Biochemist: What is the target, and where does the binder sit?

Structural biologist: It is a bacterial HTH hxlR-type domain-containing protein. Our binder, an antibody Fv, covers a mostly helical surface and a short loop. The structures and binding outcomes we discuss all come from computational prediction, not measurement.

Biochemist: The target sequence is: MHTFKGKEYPCCTSLTMGVIGGKWKTVIIYHLIEGPLRYSELRKQMPSVTERTLSLQLKTLESDGIIDRKVYTTKPPLKVEYMLTDLGKSLIPLINAIADWGRKADEV

The starting Fv is: VH: QVQLQQPGTDLVKPGASVKLSCKASGYTFTSLYMHWVKQRPGQGLEWIGNILPLSGSTNQNEKFKNKATLTVDKSSSTAYMHLSSLTSEDSAVYYCAILKGFLRYWGQGTTLTVSS VL: DIVMTQSQKFMSTSVGDRVSVTCKASQNVLGQVAWYQQKPGQSPKALIYSASNRLSGVPDRFTGSGSGTDFTLTISDVQSEDLTEYFCEQTLSLPRTFGGGTKLEIK

How do they meet?

Structural biologist: H: and L: mark the heavy and light chains, each numbered sequentially, and target residues have no prefix. Glu34, in the target's loop, hydrogen-bonds to H:His35 and forms a salt bridge with L:Arg96. H:Ser55 and H:Ser57 hydrogen-bond to Glu41, while the light chain lies along the helical stretch from Lys89 to Asp100.

Biochemist: What happens with H:Y33H/H:G101F?

Structural biologist: This variant outperforms the start in silico and becomes the current lead. In CDR-H3, H:Gly101 has no stable contact, whereas phenylalanine packs against Tyr30, Ile33, Ile95, Asn96 and Ala99. In CDR-H1, histidine keeps the tyrosine's packing on Glu34 but gives up Leu37 and a hydrogen bond to the Pro36 backbone. Nearby, H:Asn50 gains a bond to the Glu34 backbone, and H:Phe102 loses its packing. Covering a hydrophobic patch plausibly helps, but the swaps arrive together, so neither can take the credit.

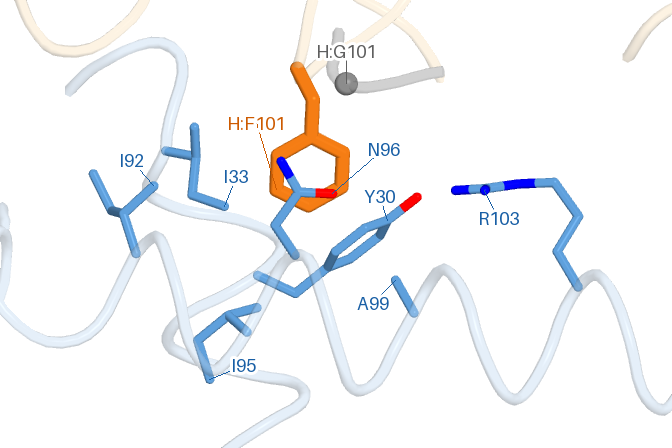
H:G101F among target residues including Tyr30, Ile33, Ile95 and Asn96, with the old side chain gray, the new one orange and the target blue. Dashes in these pictures mark polar contacts in a single prediction; the text goes by what most predictions agree on, which may be fewer bonds.

Biochemist: And H:L54I, in CDR-H2?

Structural biologist: It matches the current lead in silico and is not kept. Leucine packs on Glu41, Lys44 and Gln45, isoleucine only on Lys44, so that extra packing seems to matter little.

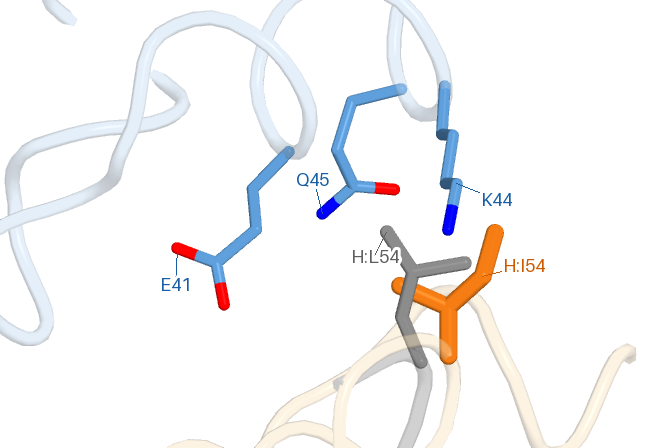
H:L54I beside Glu41, Lys44 and Gln45.

Biochemist: What about its neighbor, with H:S55D?

Structural biologist: That underperforms by a wide margin in silico. Serine packs on Glu41 and hydrogen-bonds to it, while the aspartate variant cannot be placed reliably on the target. Replacing a hydrogen-bond donor with a negative charge beside a glutamate probably causes repulsion.

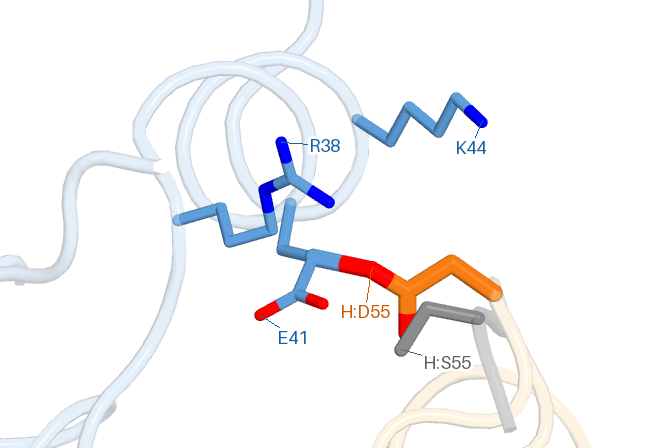
H:S55D with Arg38, Glu41 and Lys44.

Biochemist: How does the framework swap L:Y49T do?

Structural biologist: In silico it is level with the current lead, which stays. Tyrosine packs on and hydrogen-bonds to Asp100, whereas the shorter threonine only grazes Asn96. The Asp100 contact looks dispensable in this design.

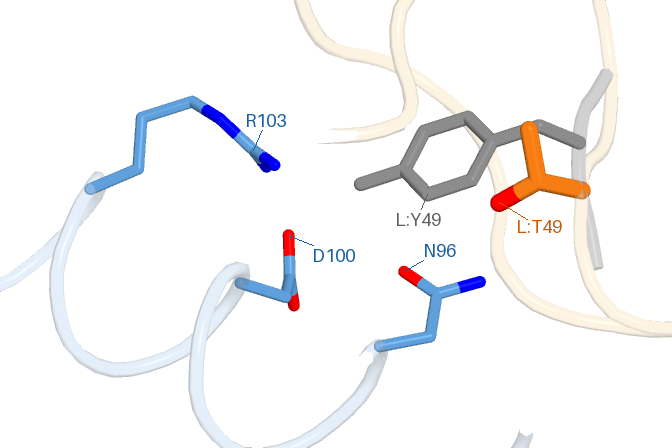
L:Y49T near Asn96, Asp100 and Arg103.

Biochemist: Back in CDR-H3, what does H:F102H do?

Structural biologist: It outperforms the current lead in silico and is carried forward. Phenylalanine has no lasting contact here, but histidine packs on Arg103. L:Tyr49 gains a hydrogen bond to that arginine, H:Phe101 trades Ala99 for Ile92, and H:Lys100 exchanges a salt bridge with Glu34 for a bond to the Tyr30 backbone. A smaller, polar ring may suit this charged edge and help the loop settle.

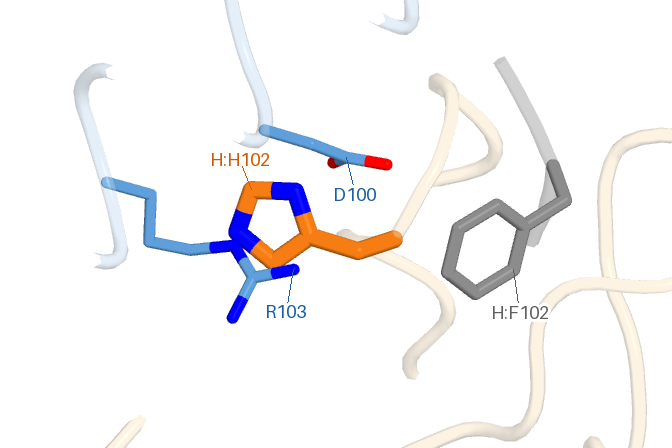
H:F102H near Asp100 and Arg103, with the old binder laid onto the new pose.

Biochemist: And H:H102A at the same position?

Structural biologist: Alanine underperforms in silico. The packing on Arg103 disappears, H:Phe101 loses Ile92 and Ile95, and H:Lys100 returns from Tyr30 to its salt bridge. Smallness alone is apparently not enough, and histidine may also help position its neighbors.

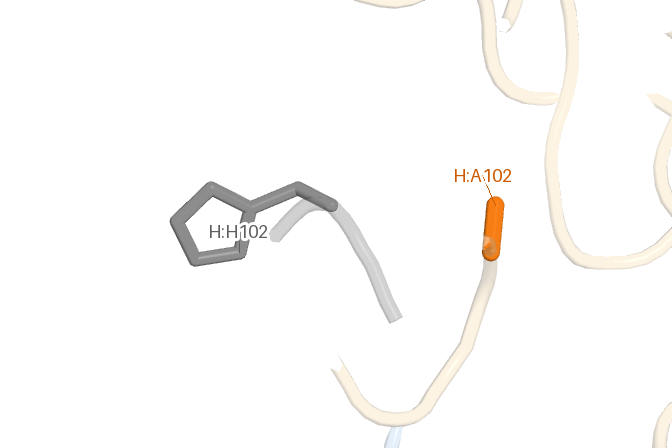
H:H102A, with the old binder laid onto the new pose and no target residue close enough to draw.

Biochemist: What comes of H:F101I?

Structural biologist: The variant underperforms the current lead in silico. Isoleucine keeps Tyr30 and Asn96 but loses the ring's contacts with Ile33, Ile92 and Ile95, although L:Gln32 gains a hydrogen bond to Asn96. The branched side chain probably cannot span the patch.

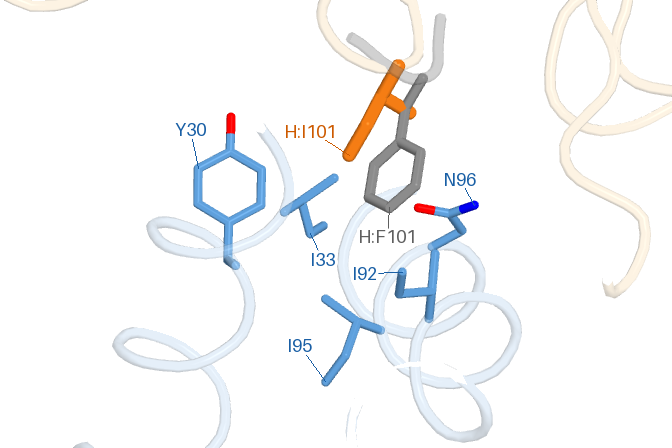
H:F101I with Tyr30, Ile33, Ile92, Ile95 and Asn96.

Biochemist: How about H:L52R, in CDR-H2?

Structural biologist: In silico, it underperforms heavily. Leucine merely brushes Leu37 and Gln45. Arginine packs on Leu37, hydrogen-bonds to the Pro36 backbone and forms salt bridges with Glu41 and Glu81. Meanwhile L:Arg96 loses its bridge to Glu34, H:Lys100 gains one, and the backbone bond to Gln45 shifts from H:Ser31 to H:Thr30. These contacts don't explain so large a drop, though accommodating a bulky charge may be costly.

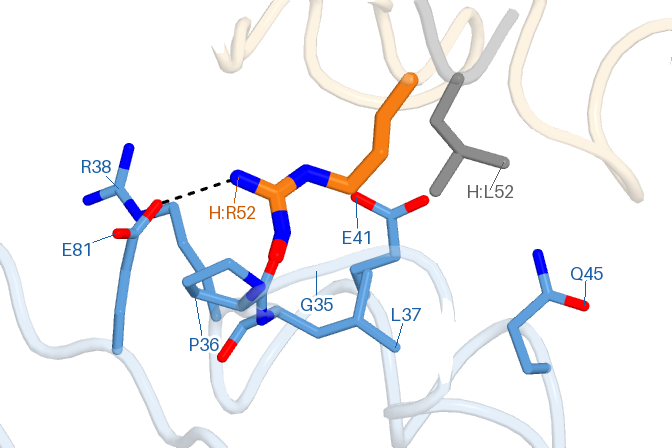
H:L52R with Pro36, Leu37, Glu41, Gln45 and Glu81.

Biochemist: And H:H33D?

Structural biologist: It underperforms severely in silico. Histidine packs on Glu34, but with aspartate the prediction yields no trustworthy arrangement of the complex. The likely cause is one carboxylate facing another.

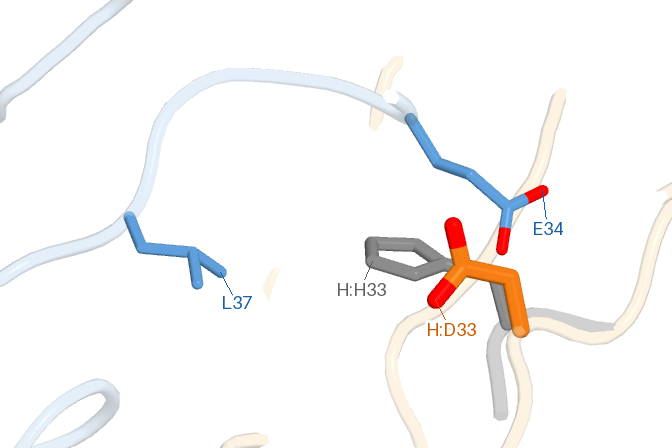
H:H33D near Glu34 and Leu37, with the variant laid onto the earlier design's pose.

Biochemist: What does L:R96V do in CDR-L3?

Structural biologist: This one outperforms in silico and becomes the current lead. Arginine's salt bridge with Glu34 goes, and valine makes no persistent contact, but H:His33 now hydrogen-bonds to Glu34. Perhaps removing the arginine frees the glutamate for a better-placed partner. A salt bridge need not repay the cost of shedding water from its charges.

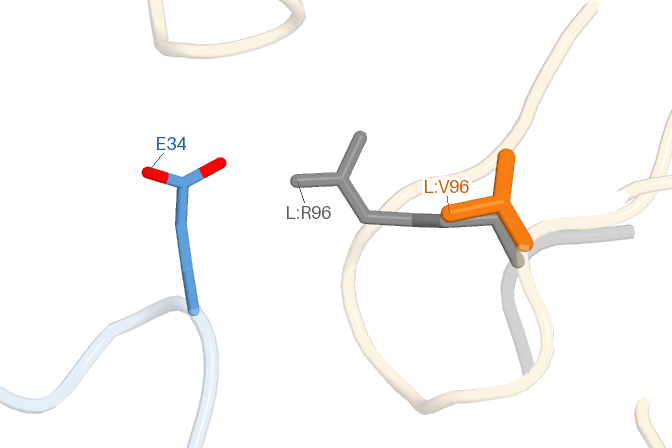
L:R96V beside Glu34.

Biochemist: And L:L30V, in CDR-L1?

Structural biologist: Valine outperforms leucine in silico, so the swap is kept. Leucine only skims Lys89, Ser90 and Pro93, while valine packs on Ser90 and Pro93. The compact side chain seems to sit better against the helix, even though L:Ser50 loses its hydrogen bond to Asn96.

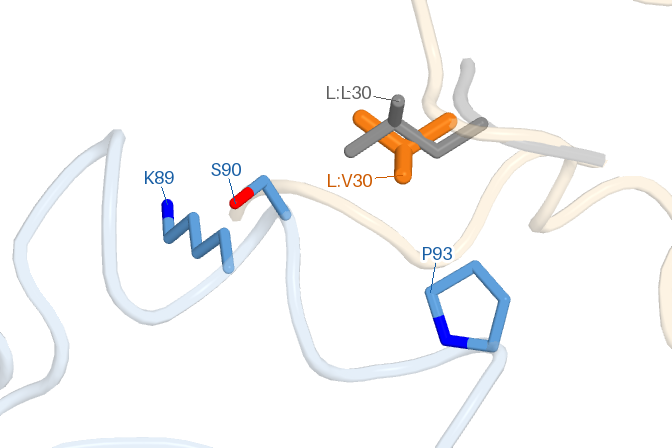
L:L30V with Lys89, Ser90 and Pro93.

Biochemist: Where does H:F101L land?

Structural biologist: It underperforms the current lead in silico. Leucine retains Tyr30, Ile33 and Asn96 but misses Ile92 and Ile95. L:Asn53 gains a hydrogen bond to Asp100, and H:Asn50 loses its bond to the Glu34 backbone. Hydrophobicity without the ring's breadth appears insufficient.

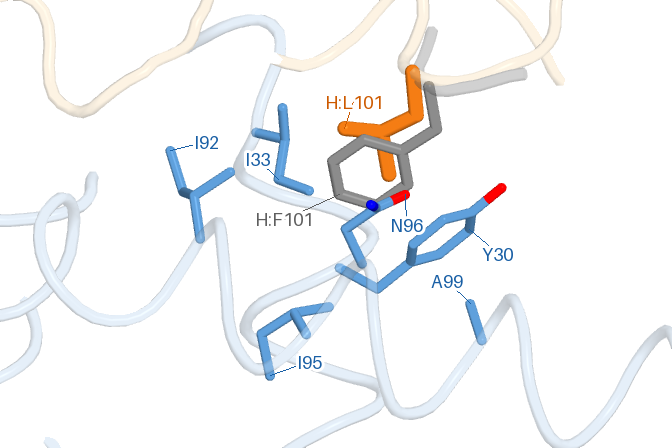
H:F101L with Tyr30, Ile33, Ile92, Ile95 and Asn96.

Biochemist: And H:F101I, now that the current lead has both valines?

Structural biologist: Here it underperforms in silico by a large margin. Again only Tyr30 and Asn96 remain of phenylalanine's contacts, and H:Asn50 also loses its backbone partner. New hydrogen bonds from L:Gln32 and L:Ser50 to Asn96 apparently cannot replace the hydrophobic packing.

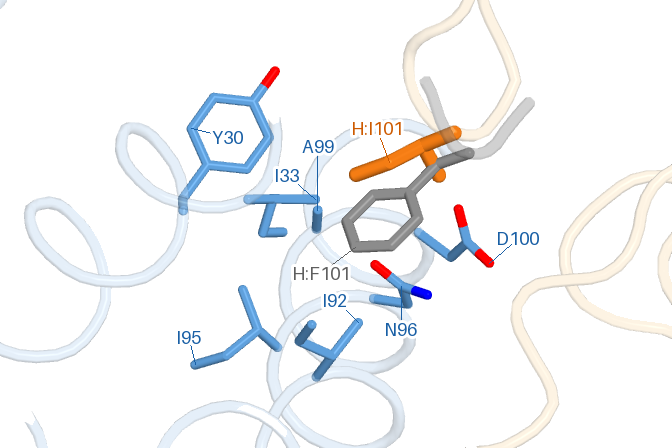
H:F101I amid Tyr30, Ile33, Ile92, Ile95 and Asn96.

Biochemist: What about L:L94Q, in CDR-L3?

Structural biologist: It ties in silico, leaving the current lead in place. Leucine lightly touches Glu34 and Gly35, and glutamine hydrogen-bonds to the Glu34 backbone. That bond may simply replace one to water.

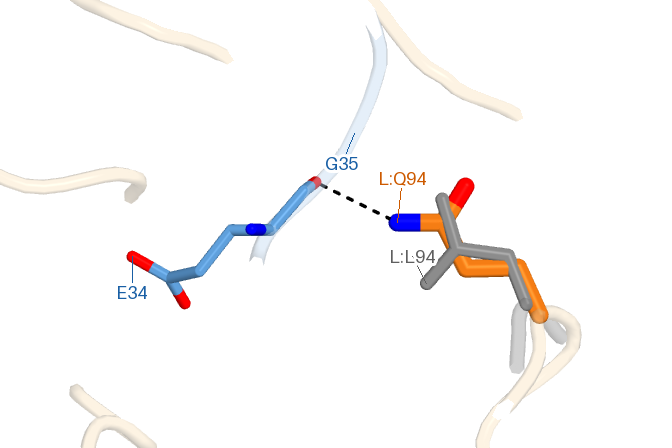
L:L94Q beside Glu34 and Gly35.

Biochemist: And H:L32I, in CDR-H1?

Structural biologist: There is little change in silico, and it is not adopted. Both side chains hardly reach Glu34, which may explain the indifference. H:Asn50 loses its bond to the Glu34 backbone at no evident cost.

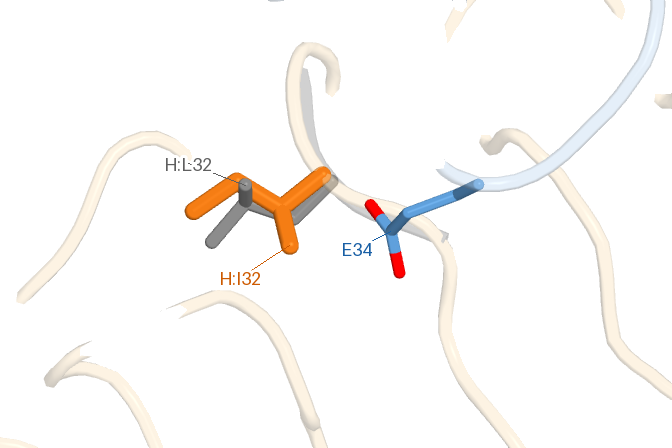
H:L32I near Glu34.

Biochemist: How does H:H33K fare?

Structural biologist: Lysine underperforms histidine in silico. It still packs on Glu34, but hydrogen-bonds to the backbone instead of the side chain, forming no salt bridge, and the H:Asn50 bond goes. I infer that a well-placed donor matters more here than a positive charge.

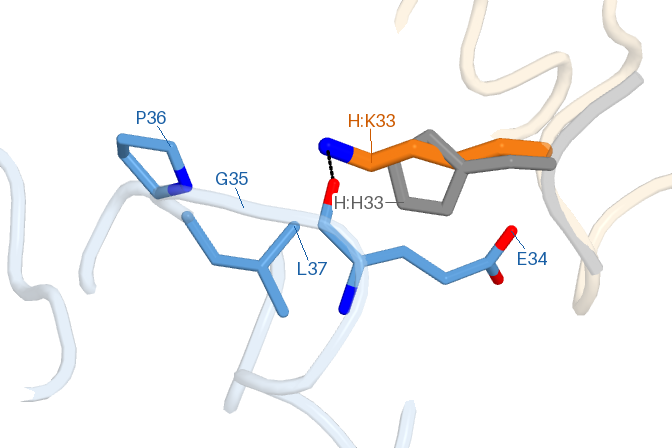
H:H33K with Glu34, Gly35, Pro36 and Leu37.

Biochemist: What happens with L:Y49R?

Structural biologist: In silico, the variant underperforms. Tyrosine packs on Asp100 and hydrogen-bonds to both it and Arg103. Arginine forms a salt bridge with Asp100 and a hydrogen bond to Asn96, but brings its charge close to Arg103. Since threonine is tolerated in an earlier design, repulsion may matter more than losing the ring.

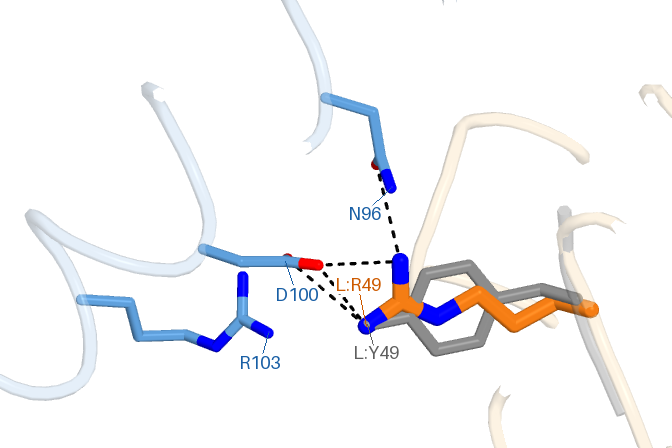
L:Y49R with Asn96, Asp100 and Arg103.

Biochemist: And H:S57R, in CDR-H2?

Structural biologist: It performs about the same in silico and is not retained. Serine hydrogen-bonds to Glu41. Arginine packs on Pro36, Leu37 and Glu41 and forms salt bridges with Glu41 and Glu81, but lies near the positive Arg38, and H:Asn50 loses its bond. Gains and costs may cancel.

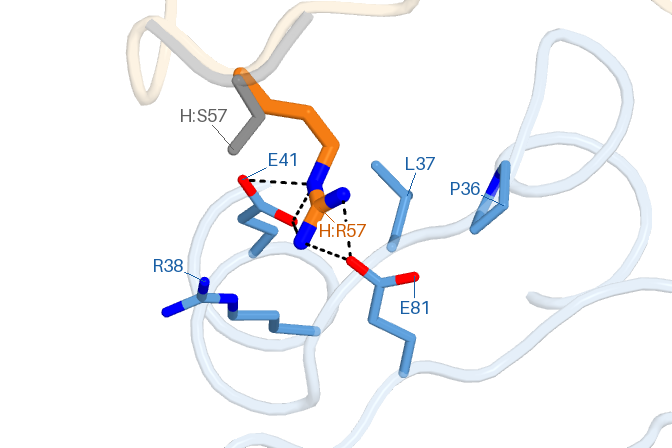
H:S57R with Pro36, Leu37, Arg38, Glu41 and Glu81.

Biochemist: Which design comes out best overall?

Structural biologist: The one carrying H:Y33H/H:G101F/H:F102H/L:L30V/L:R96V. It far outperforms the start in silico, with a confidently predicted interface in which H:His102 also hydrogen-bonds to Arg103.

Its sequence is: VH: QVQLQQPGTDLVKPGASVKLSCKASGYTFTSLHMHWVKQRPGQGLEWIGNILPLSGSTNQNEKFKNKATLTVDKSSSTAYMHLSSLTSEDSAVYYCAILKFHLRYWGQGTTLTVSS VL: DIVMTQSQKFMSTSVGDRVSVTCKASQNVVGQVAWYQQKPGQSPKALIYSASNRLSGVPDRFTGSGSGTDFTLTISDVQSEDLTEYFCEQTLSLPVTFGGGTKLEIK

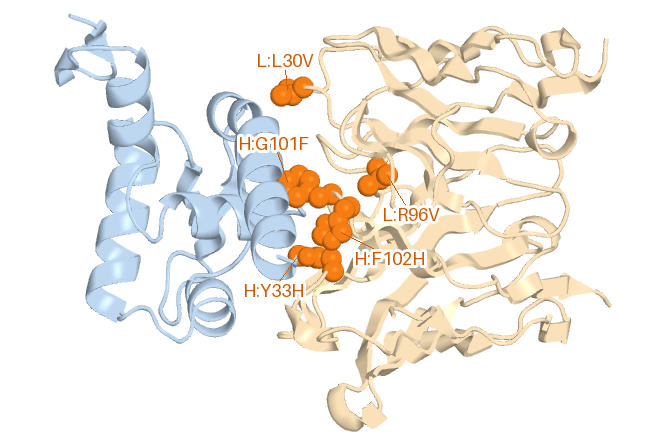
The whole final complex, with the target pale blue, the binder pale orange and side chains that differ from the start as orange spheres.

Biochemist: So what does this target want from a binder?

Structural biologist: The predictions favor a broad aromatic ring, H:Phe101, over the patch formed by Tyr30, Ile33, Ile92, Ile95 and Asn96, with H:His102 alongside to meet Arg103. Around Glu34 they favor hydrogen-bond donors, H:His33 and H:His35, with valine rather than arginine at L:96. Glu41 is served by the hydroxyls of H:Ser55 and H:Ser57, and compact L:Val30 suits Ser90 and Pro93. H:32, H:54, H:57 and L:94 tolerate the swaps tried without gaining from them.

The predictions disfavor aspartate facing Glu34 or Glu41, leucine or isoleucine at H:101, alanine at H:102, lysine at H:33, and arginine at H:52 or L:49. Overall, predicted binding here rewards close packing and well-placed hydrogen bonds more than added salt bridges.